User: The target is an LSM domain-containing protein from Euryarchaeota, possibly just one domain of it.

Target sequence: MPAKRKYWDEFERNLGKLVEVHTFDGKVYRGFLSSYEEKHGNIYLERVKEKREIDGEERFEVVEGVGIAFRGHNVTRIIFLER

Starting antibody Fv: VH: QVQLTESGPGLVAPSQSLSITCTVSGFSSDFHPDHWVRQPPGKGLEWLVVIFQSGRAEYNSALKSRLSISKDNSKSQVFLKMNSLQTDDTAMYYCARVFNLDYWGQGTTLTVSS VL: DIELTQSPATLSVTPGDSVSLSCRASQSVEEQLHWYQQKSHESPRLLIKYIDEPASGIPSRFSGSGSGTDFTLSINSVETEDFGMYFCQQNYQYPFTFGGGTKLEIK

Folding the sequences together gives this model.
Amino acid sequence: MPAKRKYWDEFERNLGKLVEVHTFDGKVYRGFLSSYEEKHGNIYLERVKEKREIDGEERFEVVEGVGIAFRGHNVTRIIFLER
Amino acid sequence: QVQLTESGPGLVAPSQSLSITCTVSGFSSDFHPDHWVRQPPGKGLEWLVVIFQSGRAEYNSALKSRLSISKDNSKSQVFLKMNSLQTDDTAMYYCARVFNLDYWGQGTTLTVSS
Amino acid sequence: DIELTQSPATLSVTPGDSVSLSCRASQSVEEQLHWYQQKSHESPRLLIKYIDEPASGIPSRFSGSGSGTDFTLSINSVETEDFGMYFCQQNYQYPFTFGGGTKLEIK
């Protein structure tokens, strides 16, 4: 219980801030944390960019026209990029 | 459809306290933060406070000593209290939802006058 | 506190003109700069979030640009319904702050 509360407290403190999400399919995304749902671990990002390899270089490319909802069980890691 | 509705006393005497309520409907998940913003007649917008799902709040430091915010998630209501009202607290008071203030209520007017 | 300075204070235009509204921040707000429209006797309405992303249902004539401390809201071919106040807002750092506004009025 206390460990789960500490985990979600970090999400709350990072609302509106840039985060990085890693998924089980190996993809990496960055976006602004817009909301989250504790019960299922779902998170929603806005202004989302996906890490891609273009001409041998890695960079983050805009995922056009959408926010992205991540189902909690598909997420392997979340990195809070702003302090 | 998303709706935010403010309700408050309208007219209050100086030195008294403001209590206003925002009722939020039309959201399927309620982890979004809520804000209060005010606008004096003919003037610009002043952000007052944000409250998160947990009840944690961040106040505008210029007003923090006079402001108190709370919420009742079961009723989807947010409550703002402001103490020691003066005439320059006369304004339209808005609640707004989501971190980027995506949704706004119609506002409730507060007039502070003797 | 991060101060947002909007200019000009008033823009007088004829419907069909294209205009640009400026917002300058006293320090970097990264991408956390948003634009609101407020028509007479109405609540503010979110127009543009994150500098250049239109909010849901916003006409394509509205666009945003800029970075860091210098931001612009552009209205291509102003329509009569566009007259009113325009505010920029930052939510990068507490307290969140609004610019003083630009009034768009008919010439």

Expert: The structures and outcomes here all come from computer predictions evaluated at the interface, and none is measured. Numbering is sequential along each chain, with H: for heavy, L: for light and no prefix for the target.

User: What does H:F52K do?

Expert: The design ranks about level with the starting baseline, so the swap is not kept. In CDR-H2, H:F52 rests against E12 and L15. Lysine still lies against E12 but loses L15 and forms no salt bridge. The aromatic ring appears dispensable, though a positive charge brings no gain.

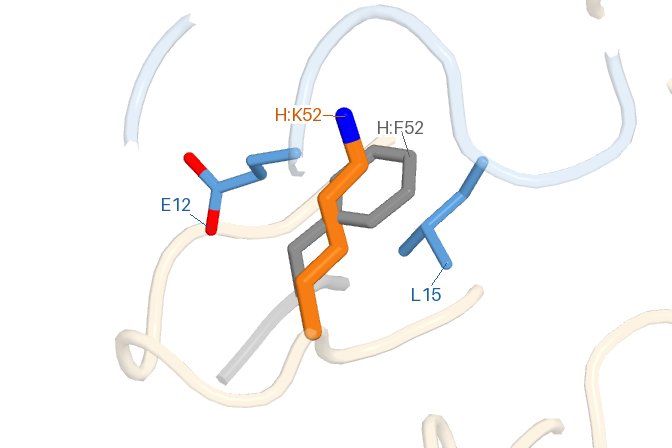
H:F52K beside E12 and L15, with the old side chain gray, the new one orange and target residues blue. Each close-up shows one of several predicted models, with close polar atoms joined by dashes; the text follows the consensus of the predictions, so the two can differ.

User: What about L:D52Y?

Expert: That design is far less likely to bind, by the model. L:D52, in CDR-L2, forms a salt bridge with R47. With tyrosine, the antibody cannot be placed reliably, so its new contacts are unknown. Losing the negative partner for R47 is a plausible cause, as is the added bulk.

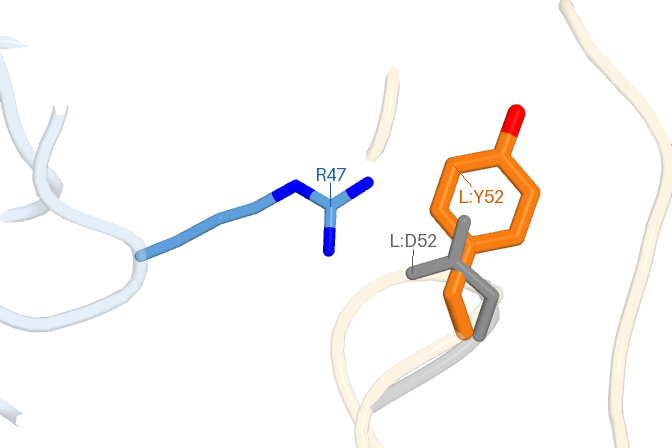
L:D52Y near R47, overlaid on the baseline pose.

User: And L:K49L?

Expert: The calculation strongly disfavors it. L:K49 is a framework residue, yet it reaches the target and makes a salt bridge with E46. The leucine variant has no dependable pose. A hydrocarbon side chain cannot balance a glutamate, which probably explains the penalty.

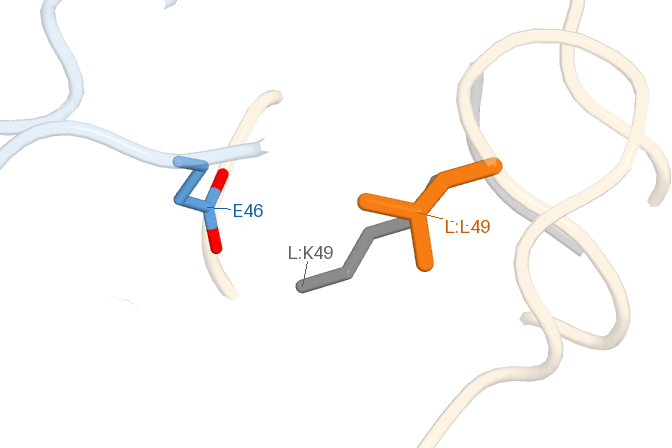
L:K49L near E46, overlaid on the baseline pose.

User: How does L:Y92N fare?

Expert: It is predicted to be harmless but no improvement, and the baseline stays. L:Y92, in CDR-L3, only grazes E82, and the smaller asparagine makes no lasting contact. The tyrosine seems to contribute little.

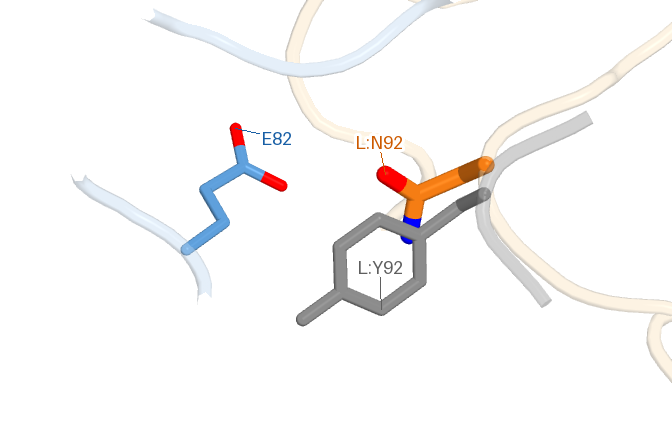
L:Y92N near E82.

User: What happens with H:S54Y+H:N100L?

Expert: The pair ranks worse. H:S54 in CDR-H2 hydrogen-bonds to E12, and H:N100 in CDR-H3 does the same with E46. The variant's pose is uncertain. Leucine cannot hydrogen-bond through its side chain, and tyrosine holds its hydroxyl much farther out than serine, so either swap could be responsible.

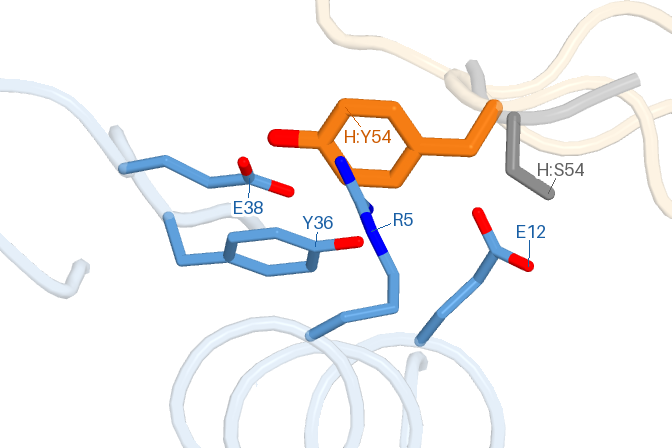
H:S54Y with R5, E12, Y36 and E38, overlaid on the baseline pose.

User: And L:E31D+L:D52Y?

Expert: This combination is predicted to be very harmful. L:E31, in CDR-L1, lies against F32 and, like L:D52, forms a salt bridge with R47. No trustworthy pose emerges for the variant. Aspartate keeps the charge with a shorter reach, but L:D52Y already carries a large penalty alone, so the effect of L:E31D remains unclear.

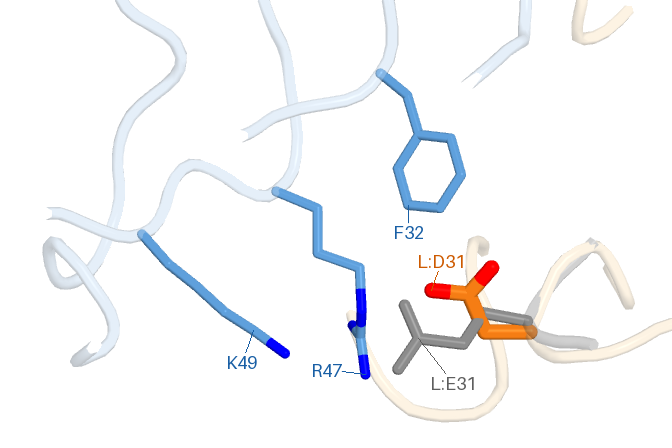
L:E31D with F32, R47 and K49, overlaid on the baseline pose.

User: What about H:F31Q+H:S54Y?

Expert: By the model, it is less likely to bind. The swaps remove the CDR-H1 ring that sits against Y36 and E37, along with the serine that bonds to E12, and the new arrangement is unresolved. Both designs containing H:S54Y rank worse, which casts suspicion on that swap without isolating it.

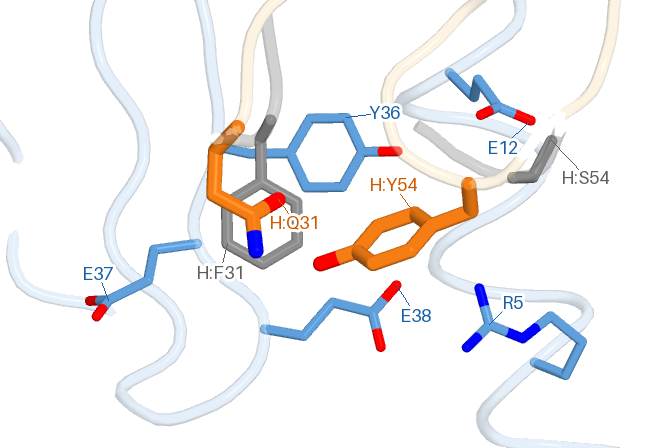
H:F31Q+H:S54Y with R5, E12, Y36, E37 and E38.

User: What does H:R56F do?

Expert: It ranks far below the baseline. H:R56, in CDR-H2, makes a salt bridge with E12, and the model cannot settle on a pose with phenylalanine there. The ring is large but uncharged, suggesting that size cannot substitute for the pairing with E12.

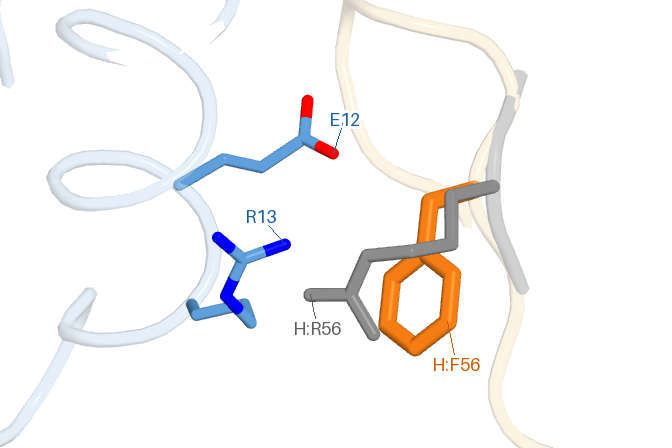
H:R56F near E12 and R13, overlaid on the baseline pose.

User: And H:R56I?

Expert: This too is heavily disfavored by the calculation. Isoleucine cannot form the E12 salt bridge either, and the pose is again unreliable. Since aromatic and branched replacements fare alike, the likeliest cause is the loss of arginine's long, positively charged side chain.

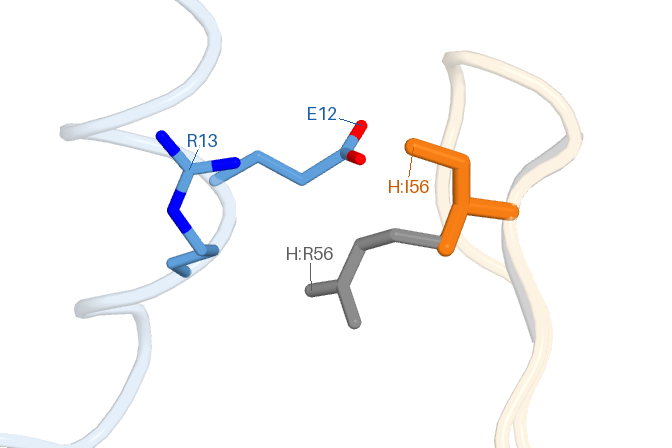
H:R56I near E12 and R13, overlaid on the baseline pose.

User: How about L:Y50R?

Expert: The model makes it much less likely to bind. L:Y50, in CDR-L2, nestles against F32 and E46, hydrogen-bonds to E46 and has a backbone hydrogen bond with R47. The arginine variant cannot be positioned with confidence. Although arginine could in principle pair with E46, it gives up the aromatic ring and may be repelled by R47.

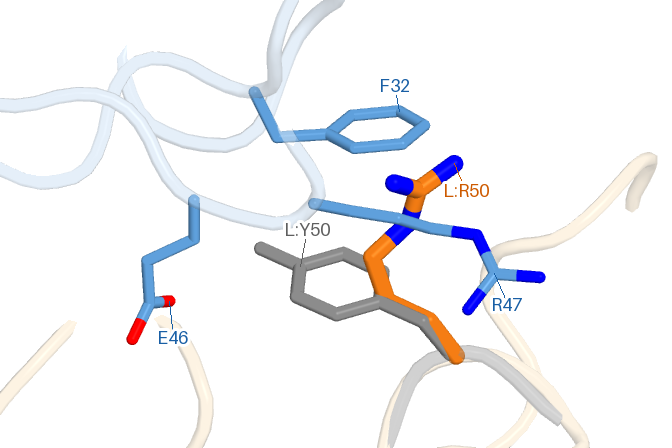
L:Y50R with F32, E46 and R47, overlaid on the baseline pose.

User: What happens with H:F31N?

Expert: It ranks better and becomes the baseline. Phenylalanine simply leans on Y36 and E37, whereas asparagine stays against Y36 and hydrogen-bonds to its backbone. Elsewhere, L:E31 gains a salt bridge with K49. A small amide plausibly suits this stretch of target strand because it can engage a backbone group that a ring can only cover.

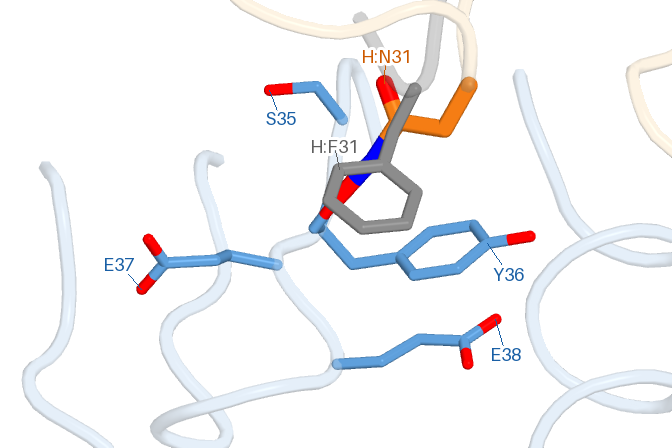
H:F31N beside S35, Y36, E37 and E38.

User: And L:E53L+L:Y92R?

Expert: Together they are predicted to be helpful, and both carry forward into a new baseline. In CDR-L2, L:E53 touches G65, while leucine lies against R47 instead. L:Y92 has no stable contact, but arginine forms a salt bridge with E82.

The heavy chain adjusts too. H:D30 gains a hydrogen bond to S35, H:P33 meets L15, and the bond from H:N31 to Y36 becomes backbone-to-backbone. L:Y50 loses its backbone bond with R47. The new charge pair and the leucine packing could each help, but neither swap is tested alone.

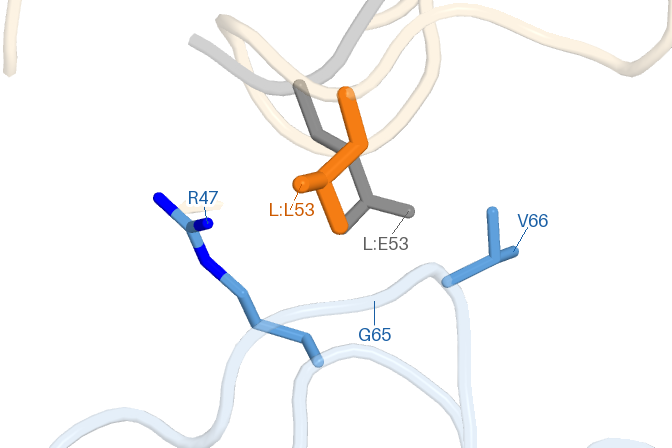
L:E53L with R47, G65 and V66.

User: What does H:D30L+H:H32I do?

Expert: The ranking hardly moves, and the baseline stands. In CDR-H1, H:L30 trades aspartate's hydrogen bond to S35 for contact with E37. H:I32 settles against S35, where histidine only brushes S34 and S35. L:L53 also shifts from R47 to V66. The added packing may simply offset what is lost.

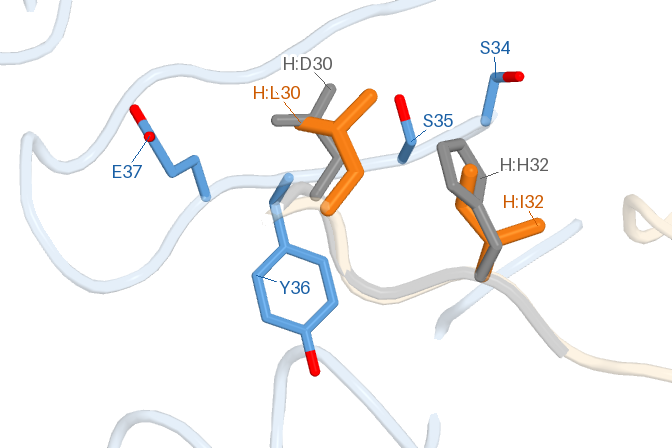
H:D30L+H:H32I with S34, S35, Y36 and E37.

User: What about H:S29L+H:D30L?

Expert: The calculation disfavors this pair. H:S29 is only just in touch with E37 and H:D30 bonds to S35, but neither leucine holds a target contact. H:N31 loses its backbone bond and packing with Y36, and H:P33 leaves L15, while H:Q53 moves against Y36. This suggests that CDR-H1 pulls away from the target.

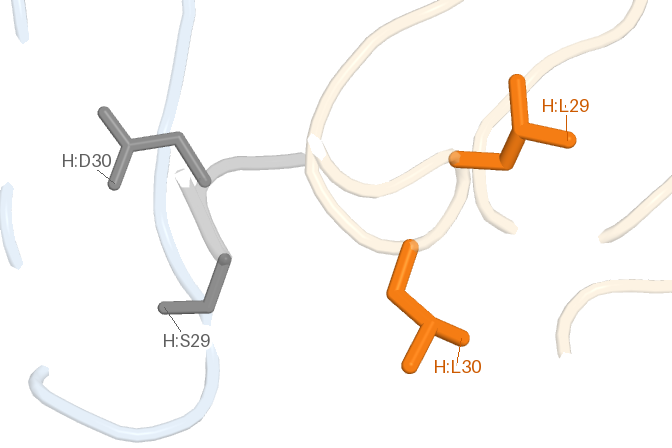
H:S29L+H:D30L, with the baseline binder overlaid on the new pose and no target residue near enough to draw.

User: And H:S29L alone?

Expert: It ranks much worse. Leucine replaces serine's faint touch on E37 with no lasting contact. H:D30 loses S35, and H:N31 again loses its hold on Y36. H:Q53 picks up Y36 and L:L53 picks up V66, while L:E30 comes near the like-charged E82. The serine probably matters for the shape of CDR-H1, showing how a residue with almost no target contact can support its neighbors.

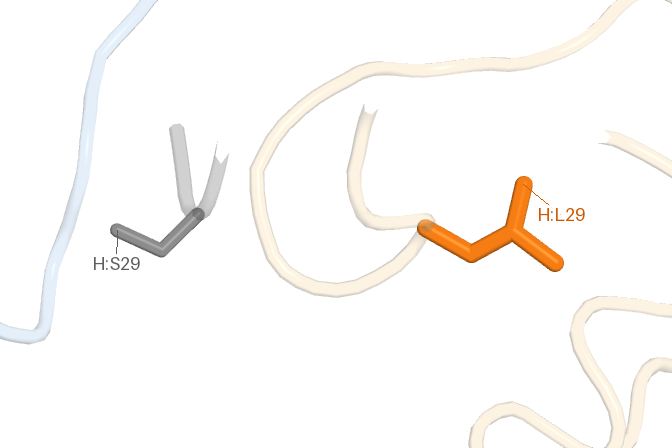
H:S29L, with the baseline binder overlaid on the new pose and no target residue near enough to draw.

User: How does H:D30L fare alone?

Expert: It is predicted to be harmless, without displacing the baseline. Leucine gives up the S35 hydrogen bond and rests on Y44. Meanwhile H:S29 bonds to E37 and H:N31 gains a backbone hydrogen bond with S35, which may compensate. This points to H:S29L as the harmful member of their pair.

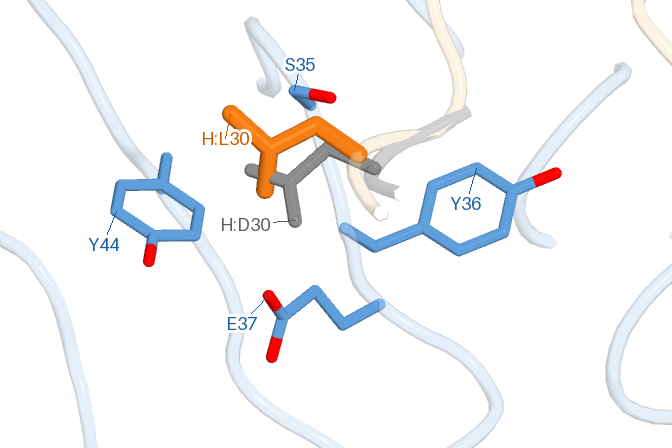
H:D30L with S35, Y36, E37 and Y44.

User: What about H:F99I?

Expert: The design is about as likely to bind as the baseline, by the model, and is not adopted. At this CDR-H3 position, phenylalanine and isoleucine both sit against L15 and G16. The patch seems content with a hydrophobic partner, aromatic or not.

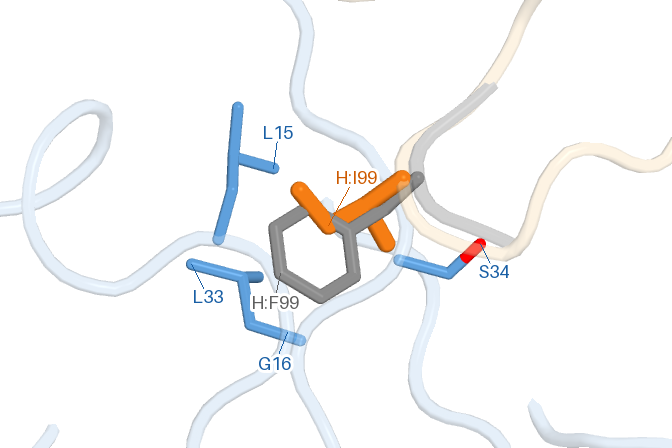
H:F99I with L15, G16, L33 and S34.

User: And H:F99I+L:E30G?

Expert: It ranks about the same, leaving the baseline unchanged. H:I99 again covers L15 and G16, and neither glutamate nor glycine at L:30, in CDR-L1, keeps a target contact. The bond from H:D30 to S35 disappears at no evident cost, another sign that it is optional.

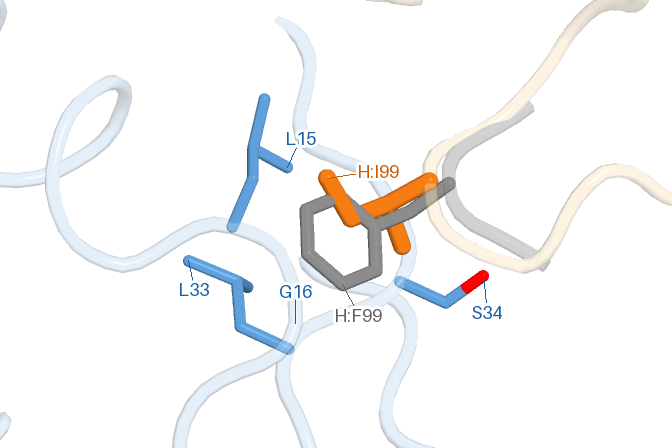
H:F99I with L15, G16, L33 and S34.

User: Which design is best overall?

Expert: The one carrying H:F31N+L:E53L+L:Y92R. It ranks far better than the start, although its predicted interface is only moderately confident and real binding is unknown.

Final sequence: VH: QVQLTESGPGLVAPSQSLSITCTVSGFSSDNHPDHWVRQPPGKGLEWLVVIFQSGRAEYNSALKSRLSISKDNSKSQVFLKMNSLQTDDTAMYYCARVFNLDYWGQGTTLTVSS VL: DIELTQSPATLSVTPGDSVSLSCRASQSVEEQLHWYQQKSHESPRLLIKYIDLPASGIPSRFSGSGSGTDFTLSINSVETEDFGMYFCQQNRQYPFTFGGGTKLEIK

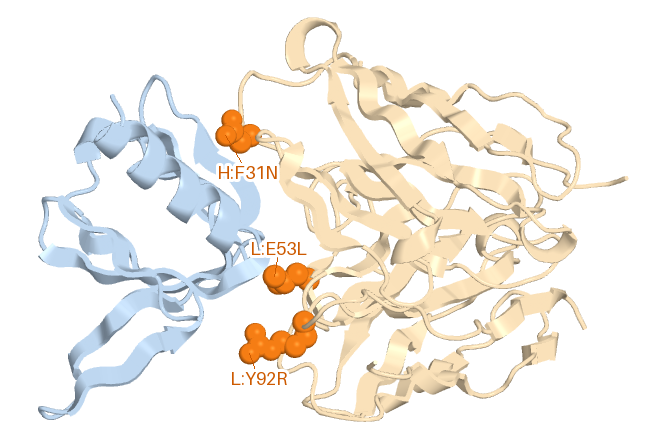
The whole final complex, with the target pale blue, the binder pale orange and side chains that differ from the start as orange spheres.

User: What does this target want from a binder?

Expert: The predictions favor opposite charges at its charged sites: H:R56 for E12, L:K49 for E46 and L:D52 for R47. Every uncharged replacement tried at those positions is strongly disfavored. L:E31 also pairs with R47 and K49, and the polar H:S54 and H:N100 bond to E12 and E46, though their individual importance is unresolved.

The calculation also favors an aromatic L:Y50 against F32, E46 and R47, and a small amide at H:31 alongside Y36. Leucine at L:53 against R47 and arginine at L:92 facing E82 are favored as a pair. Either hydrophobic residue tried at H:99 serves L15 and G16, while H:30, H:32, H:52 and L:30 tolerate the swaps examined.

The predictions argue against exchanging the key salt bridges for hydrophobic bulk, putting arginine at L:50, or replacing the small H:S29 with leucine, which appears to pull CDR-H1 away from Y36.